Scientist: The target is the anti-sigma factor antagonist from Streptomyces: MTELPCPPFTVGVEAVQGAVRLRLAGDLDYDTSDLLVERAQECLADGPGPRDLFLDCSGLRLCDSTGVSSLLLIHRGTTSRGVALHLENPPDFLRRMLDITGTARLFVLDGADRRTGQEGTPPAPSG

The starting nanobody is: QLQLVESGGGLVQPGGSLRLSCEASGFTFSRNAMYWYRQAPGKQRELVAFIVSERLLLYADSVKGRFTISRDNAKNTVYLQMNSLRPEDTAIYYCVTLIVSGSDAEFYWGKGTPVTVSS

A model of the two together, with the target as the first chain:
């Protein structure tokens, strides 16, 4: 068993006018999900809070069922406050888990609206 | 091999209570989220509740305040206490977990336990 000099999961916080970005790195699992939930709750609790919360998943190496559950809980918190929750750079395993749970549509992925055009051509064909 | 075995379903009158249990094996139970889903006849399945820990759990709005999810890690068992039952709670209730292996993820479903709420 090898001890690492840094924690297995980190959350970097960056606040920019009206938005907060949490940079995730490492393993989001049973041992680390509470850290993410706590940091997100802190960002949502102070003052007027952000309009957008971004989770940059580019450094995410692992996300198990507890990690997915923590994202759903954060989504509930952002929804109750009118905050858009964005998942940036989600790895394929995370996209798949969100699809399997039927929850992918709850998140703004890579800044796109829920599938339809961020290009200048709106609209769904039948709606 | 992974197994999820539900029990505790049955016929109950409106306003009654049932406690569902799900015994799990074949994975590290204490480190995984556990889910209850239900599917009423002719309807799509829906999430009822999930639990990771006492501090990380969630309920569907339709059951909040009436249902309580809990787990006993020593017994590898997750529970759903269902109070103030209504006819619209009639469904097959499924115990579910998500197992992540490398880049793959797979949902595992129990066989389900039927719950009927009618007078």
């Amino acid at each position: 068993m090898t001890e690492l000099p840094c924690p297995p999961f980190t959350v970097g916080v960056e606040a920019v006018q009206g938005a907060v970005r949490l940079r995730l790195a490492g393993d989001l699992d049973y041992d680390t999900s509470d850290l993410l939930v706590e940091r997100a709750q802190e960002c949502l609790a102070d003052g007027p809070g952000p309009r957008d919360l971004f989770l940059d998943c580019s450094g995410l190496r692992l996300c198990d069922s507890t990690g997915v559950s923590s994202l759903l809980l954060i989504h509930r918190g952002t929804t109750s406050r009118g905050v858009a929750l964005h998942l940036e750079n989600p790895p394929d395993f995370l996209r798949r888990m969100l699809d399997i749970t039927g929850t992918a549509r709850l998140f703004v992925l890579d800044g796109a609206d829920r599938r339809t055009g961020q290009e200048g051509t709106p609209p769904a064909p039948s709606g | 091999q992974l197994q999820l075995v539900e029990s505790g379903g049955g016929l109950v009158q409106p306003g009654g209570s049932l406690r569902l249990s799900c015994e799990a094996s074949g994975f590290t139970f204490s480190r995984n989220a556990m889910y209850w889903y239900r599917q009423a006849p002719g309807k799509q399945r829906e999430l009822v509740a999930f639990i990771v820990s006492e501090r990380l759990l969630l309920y569907a709005d339709s059951v909040k305040g009436r249902f309580t999810i809990s787990r006993d890690n020593a017994k590898n068992t997750v529970y759903l206490q269902m109070n103030s039952l209504r006819p619209e709670d009639t469904a097959i209730y499924y115990c579910v977990t998500l197992i992540v292996s490398g880049s793959d993820a797979e949902f595992y479903w129990g066989k389900g336990t039927p719950v009927t709420v009618s007078s």

Colleague: All structures here are modelled, and the binding outcomes drawn from them are predictions, not measurements.

Scientist: What does S103N do in the binder's CDR3?

Colleague: Predicted binding is about the same, so the parent sequence stays. Serine and asparagine both make a backbone hydrogen bond with target R96, which may explain why the swap matters so little.

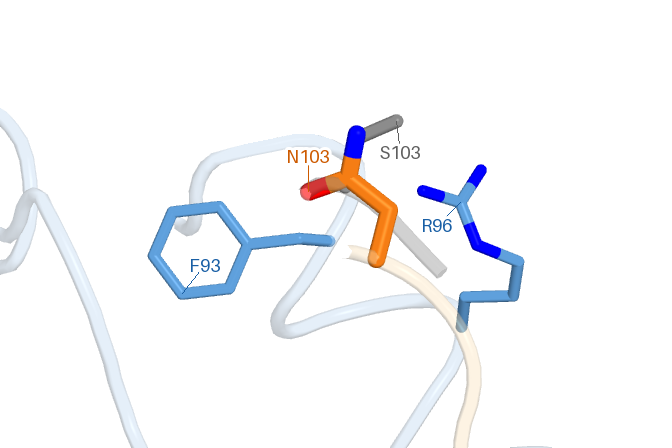
S103N near target F93 and R96, with the old side chain gray, the new one orange and target residues blue. Only one of the repeated predictions is pictured each time, with dashes for its possible hydrogen bonds; the discussion ignores those that don't recur across predictions.

Scientist: What about A33L+L56S, in CDR1 and CDR2?

Colleague: That design is predicted to bind far worse, and no reliable binding arrangement emerges. In the parent sequence, A33 sits against target S65, while L56 covers target S69, S70 and L73. Leucine may crowd the first site, or serine may leave the second bare, but the two effects cannot be separated.

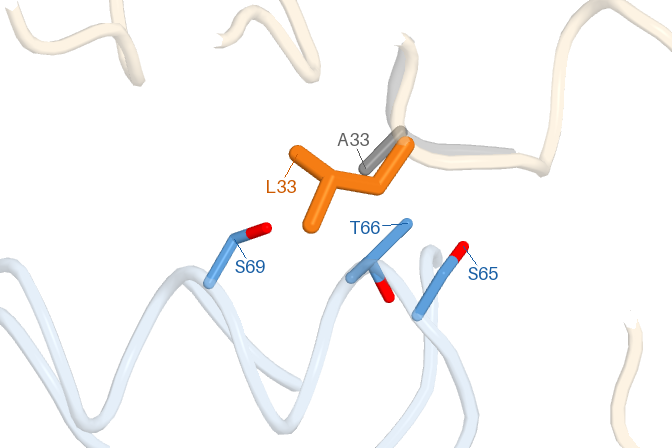
A33L laid onto the parent's pose, beside target S65, T66 and S69.

Scientist: And S103R?

Colleague: Predicted affinity hardly moves, and S103 stays. Arginine gives up the backbone hydrogen bond with target R96 and only grazes F93. Salt bridges from binder R55 to target D34 and from binder D104 to target R96 also disappear, suggesting that none of these links is essential.

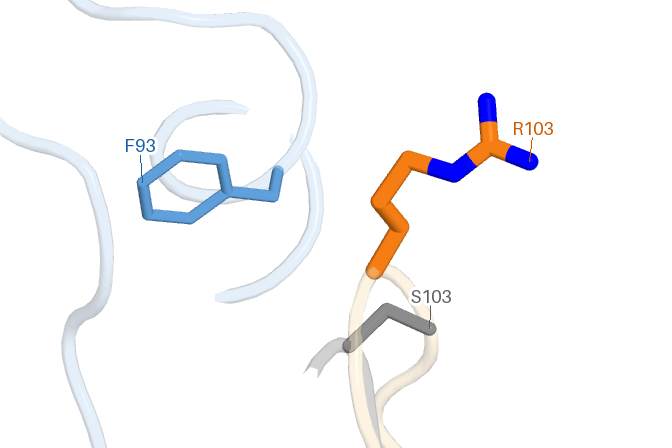
S103R beside target F93.

Scientist: How does A105F+F107L fare in CDR3?

Colleague: The modelled interface improves greatly, and this becomes the parent sequence. Alanine reaches only target M97, whereas F105 lies against F93, R96, M97 and I100, a largely hydrophobic helical patch. L107 preserves the contacts with target I100 and T101, while binder D104 loses its salt bridge. Fuller coverage of the patch plausibly explains the gain, though either mutation could contribute.

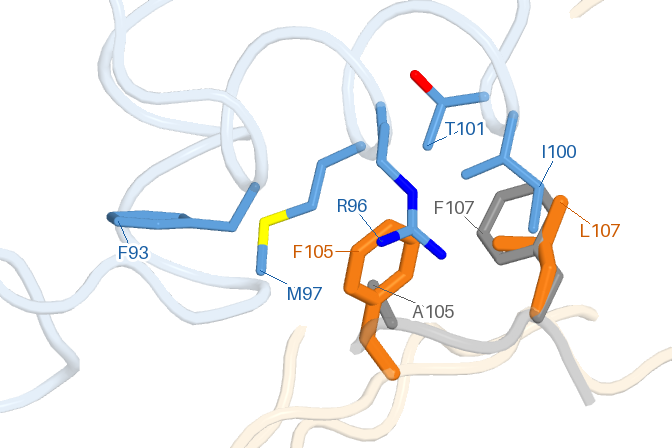
A105F+F107L with target F93, R96, M97, I100 and T101.

Scientist: From there, what happens with N32L+L107I?

Colleague: Predicted affinity decreases sharply. In CDR1, leucine cannot reproduce N32's hydrogen bond to target S65. I107 still meets target I100 and T101, but nearby packing shifts: binder Y37 gains target T101, binder V100 trades target M97 for L62, and binder F105 loses target F93. Both the missing bond and the rearrangement may be costly.

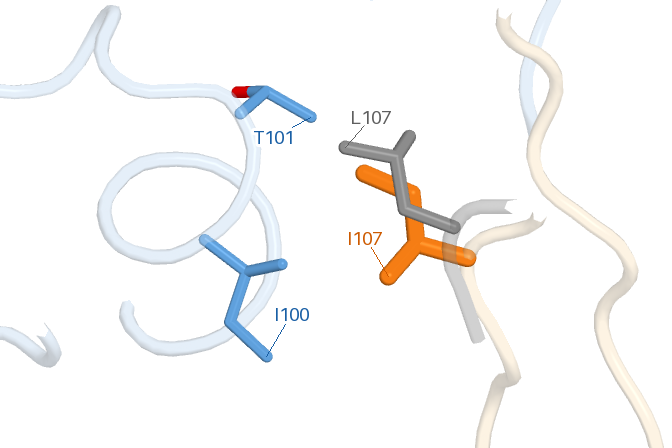
L107I beside target I100 and T101.

Scientist: What does R55K do in CDR2?

Colleague: It is computed to be roughly neutral, so R55 remains. Lysine keeps the positive charge but loses the salt bridge to target D34 and finds no lasting partner. That bridge again looks dispensable.

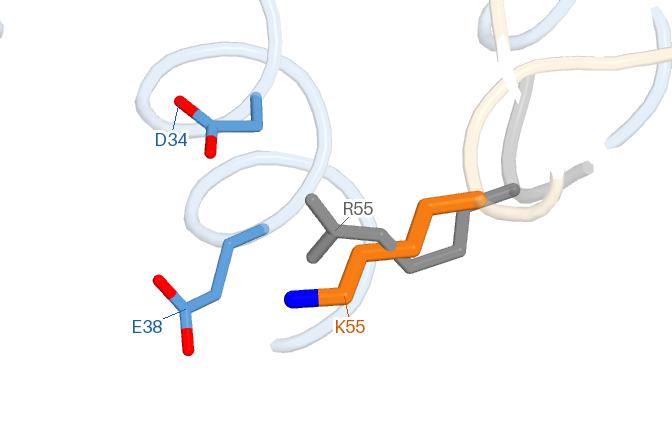
R55K near target D34 and E38.

Scientist: And L98K+F105W in CDR3?

Colleague: The pair is predicted to impair binding severely, leaving the binder's placement uncertain. In the parent sequence, L98 rests against target S65 and M97. Lysine could bury an unpaired charge there, and tryptophan could be too bulky for the neighboring patch, but neither is examined alone.

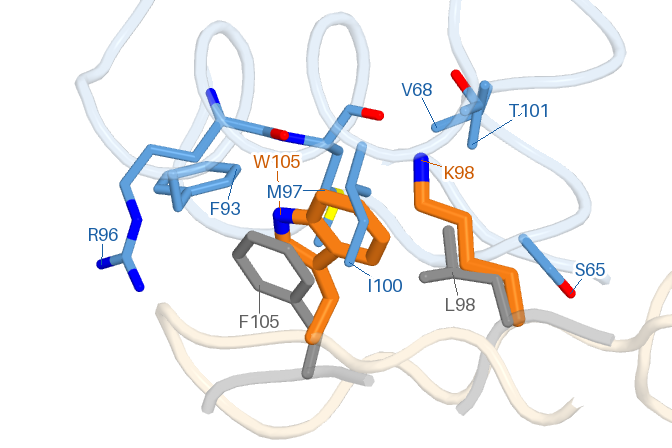
L98K+F105W laid onto the parent's pose, with target S65, V68, F93, R96, M97, I100 and T101.

Scientist: What about F105I?

Colleague: This design is predicted to bind better and becomes the parent sequence. Isoleucine keeps target F93, R96 and M97 but loses I100, so the contacts alone do not explain the gain. Perhaps a compact, branched hydrophobic group fits this surface more comfortably than a ring.

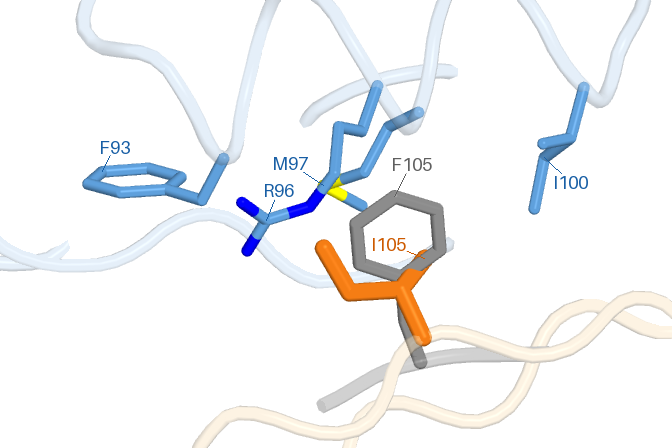
F105I with target F93, R96, M97 and I100, the old binder laid onto the new pose.

Scientist: How does I105N compare?

Colleague: The modelled interface deteriorates markedly. Asparagine is similar in size but polar, and it retains only target M97, letting go of F93 and R96. The site appears to prefer a nonpolar surface.

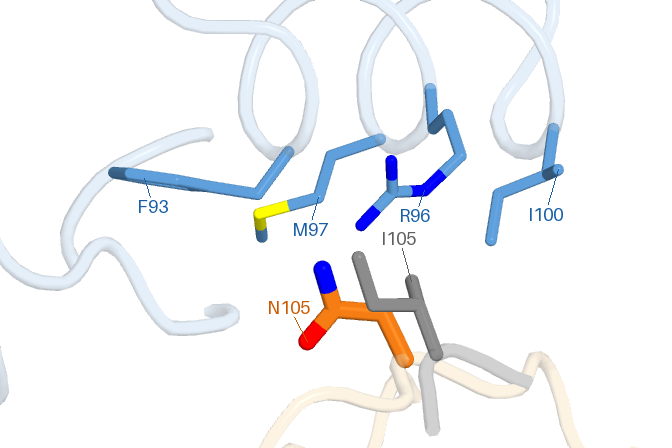
I105N beside target F93, R96, M97 and I100.

Scientist: What comes of N32G+F50Y?

Colleague: Together they are computed to be highly unfavorable. Glycine loses the hydrogen bond to target S65. In CDR2, Y50 keeps the packing against target S69 and L72 and adds hydrogen bonds to the backbone of S69 and L73, while binder R31 gains a backbone hydrogen bond with target T66. Extra bonds are no guarantee: glycine may loosen CDR1, or burying the tyrosine hydroxyl may cost more than it returns.

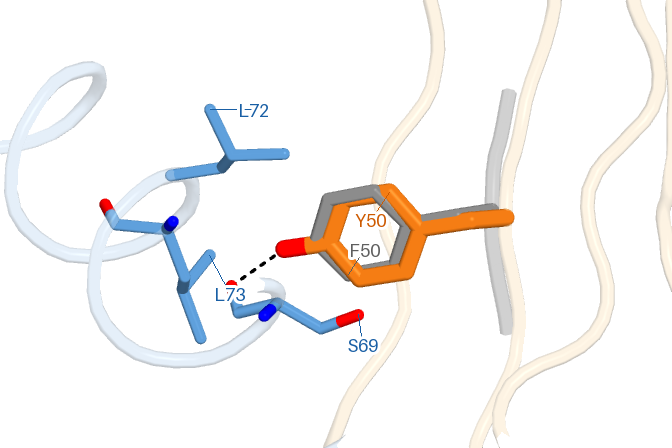
F50Y with target S69, L72 and L73.

Scientist: And R31G in CDR1?

Colleague: Predicted affinity decreases steeply. Binder R31 lies against target Y30 and forms a salt bridge with target D31, both in a loop. Glycine has no side chain for either role and merely brushes target T66.

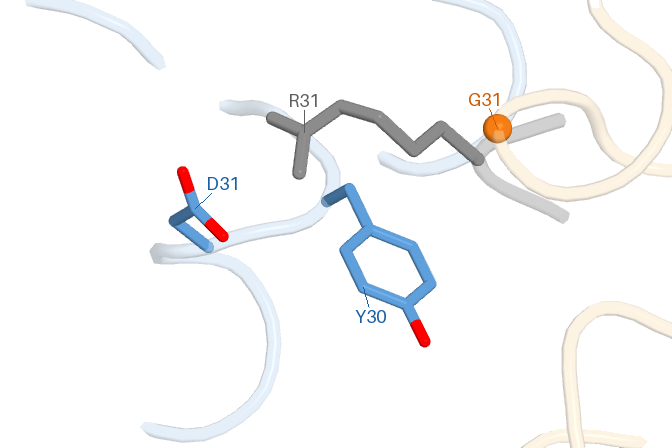
R31G near target Y30 and D31.

Scientist: What about L57A+I105A?

Colleague: This design is predicted to bind much worse. In CDR2, position 57 exchanges a glancing contact with target L73 for a backbone hydrogen bond with R76. A105 only skims target R96, M97 and I100, while binder L56 loses target S70 and binder V100 loses target M97. Thinner packing is a likely cause, though both mutations may play a part.

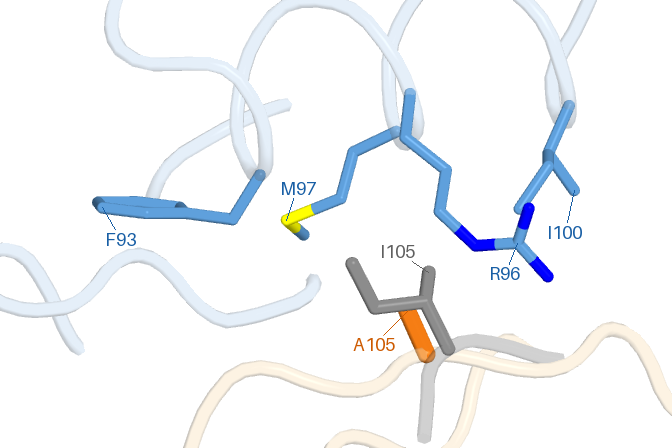
I105A with target F93, R96, M97 and I100.

Scientist: How does R31T fare?

Colleague: It is predicted to impair binding, though less than glycine does. Threonine keeps the packing against target Y30 but cannot form the salt bridge with D31, suggesting that each of arginine's roles contributes.

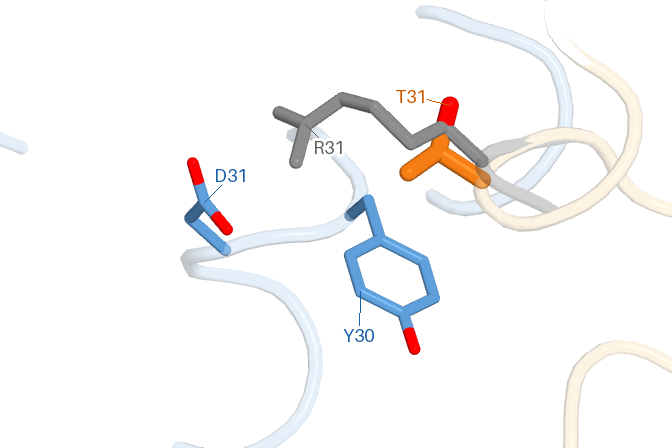
R31T beside target Y30 and D31.

Scientist: What does L58D do in CDR2?

Colleague: Predicted affinity increases, and D58 joins the parent sequence. Leucine lies against target L73 and R76. Aspartate gives up L73 but stays against R76 and forms a salt bridge with it. A complementary charge seems to suit this spot better than hydrophobic contact alone.

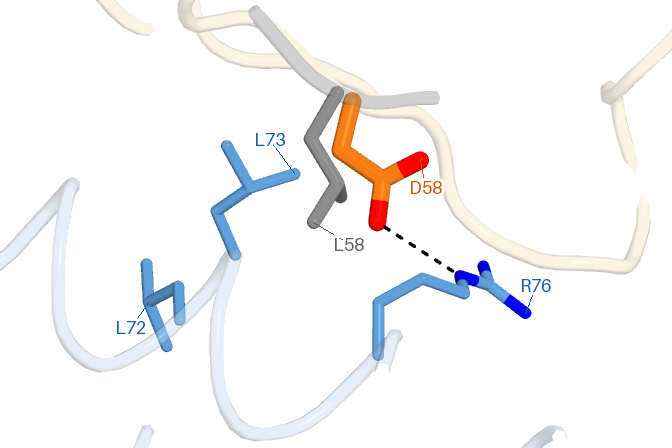
L58D with target L72, L73 and R76.

Scientist: And Y35N+I105D?

Colleague: The modelled interface deteriorates. In CDR1, Y35 hydrogen-bonds to target S69 and the backbone of S65, whereas the shorter asparagine holds no stable contact. D105 keeps target M97 and makes a backbone hydrogen bond with R96, but loses isoleucine's packing against F93 and R96. Either loss could matter.

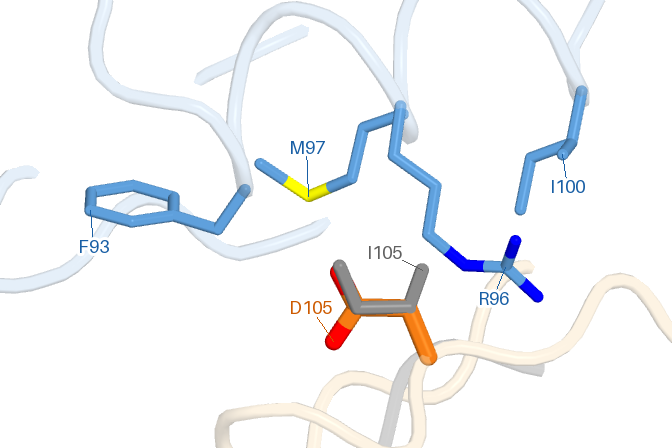
I105D from the paired design, with target F93, R96, M97 and I100.

Scientist: What happens with R31Y?

Colleague: It is computed to be unfavorable. Tyrosine still meets target Y30, but the salt bridge to target D31 is gone, and binder V52 loses its own contact with Y30. As with threonine, packing apparently cannot replace the charge.

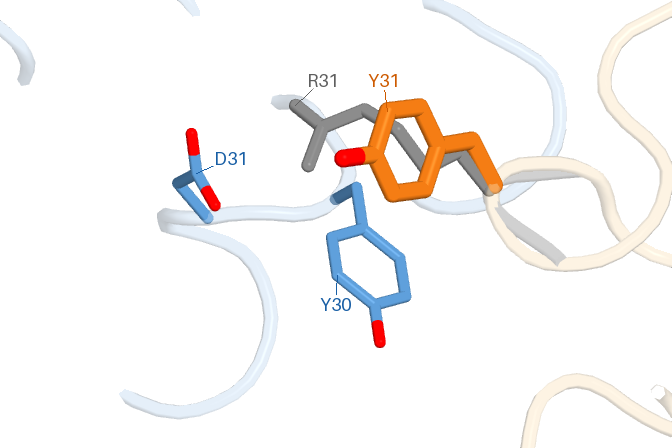
R31Y near target Y30 and D31.

Scientist: What about I105D by itself?

Colleague: The design is predicted to bind worse. Aspartate forms a salt bridge with target R96 and keeps M97, but no longer packs against F93 or R96. The bridge may soften the penalty relative to asparagine, although the parent sequences differ. Since this mutation is unfavorable alone, the earlier pair leaves the cost of Y35N unresolved.

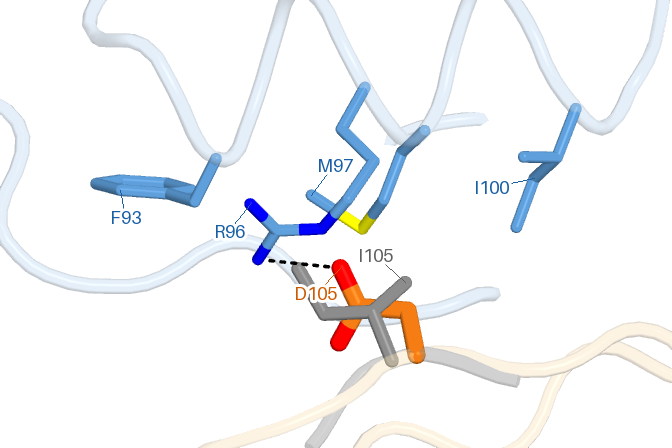
I105D alone, with target F93, R96, M97 and I100.

Scientist: And N32Y?

Colleague: Predicted affinity decreases, so N32 stays. Tyrosine makes only slight contact with target S65 and loses asparagine's hydrogen bond. Leucine and glycine lose that same bond in their paired designs, and this single mutation supports the inference that it matters.

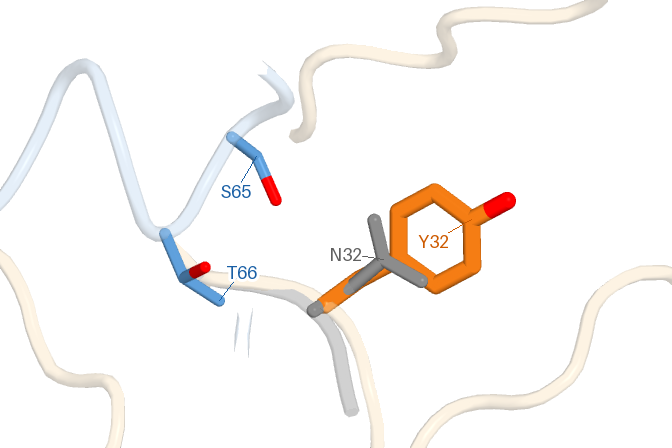
N32Y beside target S65 and T66.

Scientist: Which design comes out best overall?

Colleague: The one carrying L58D+A105I+F107L relative to the start, which it is predicted to far outperform in binding: QLQLVESGGGLVQPGGSLRLSCEASGFTFSRNAMYWYRQAPGKQRELVAFIVSERLLDYADSVKGRFTISRDNAKNTVYLQMNSLRPEDTAIYYCVTLIVSGSDIELYWGKGTPVTVSS

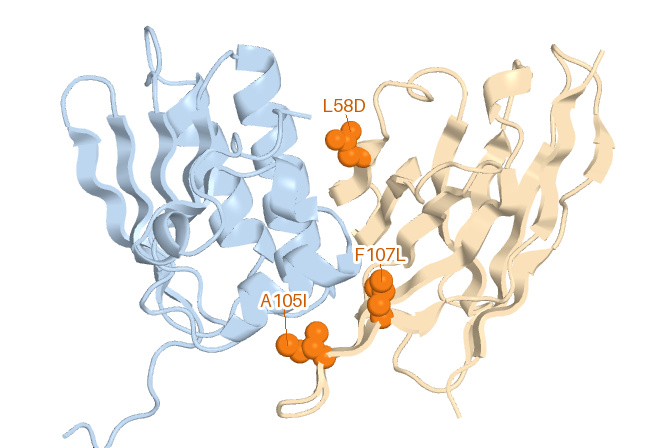
The whole final complex, with the target pale blue, the binder pale orange and the side chains that differ from the start as orange spheres.

Scientist: So what does this target want from a binder?

Colleague: The predictions favor medium-sized hydrophobic side chains in CDR3: I105 against target F93, R96 and M97, with binder L98, V100 and L107 covering the adjoining surface around target M97, I100 and T101. They also favor matched charges at two sites, binder R31 with target D31 and binder D58 with target R76, plus a hydrogen bond from binder N32 to target S65. Binder A33, Y35, F50 and L56 line the target helix from S65 to L73, though their individual importance is unresolved.

The substitutions at binder positions 55 and 103 make little predicted difference. The predictions argue against polar or acidic residues at 105, removing the charge at 31, and replacing N32. Paired mutations also suggest caution with bulk at 33, a small polar residue at 56, charge at 98, and very small or very large side chains at 105.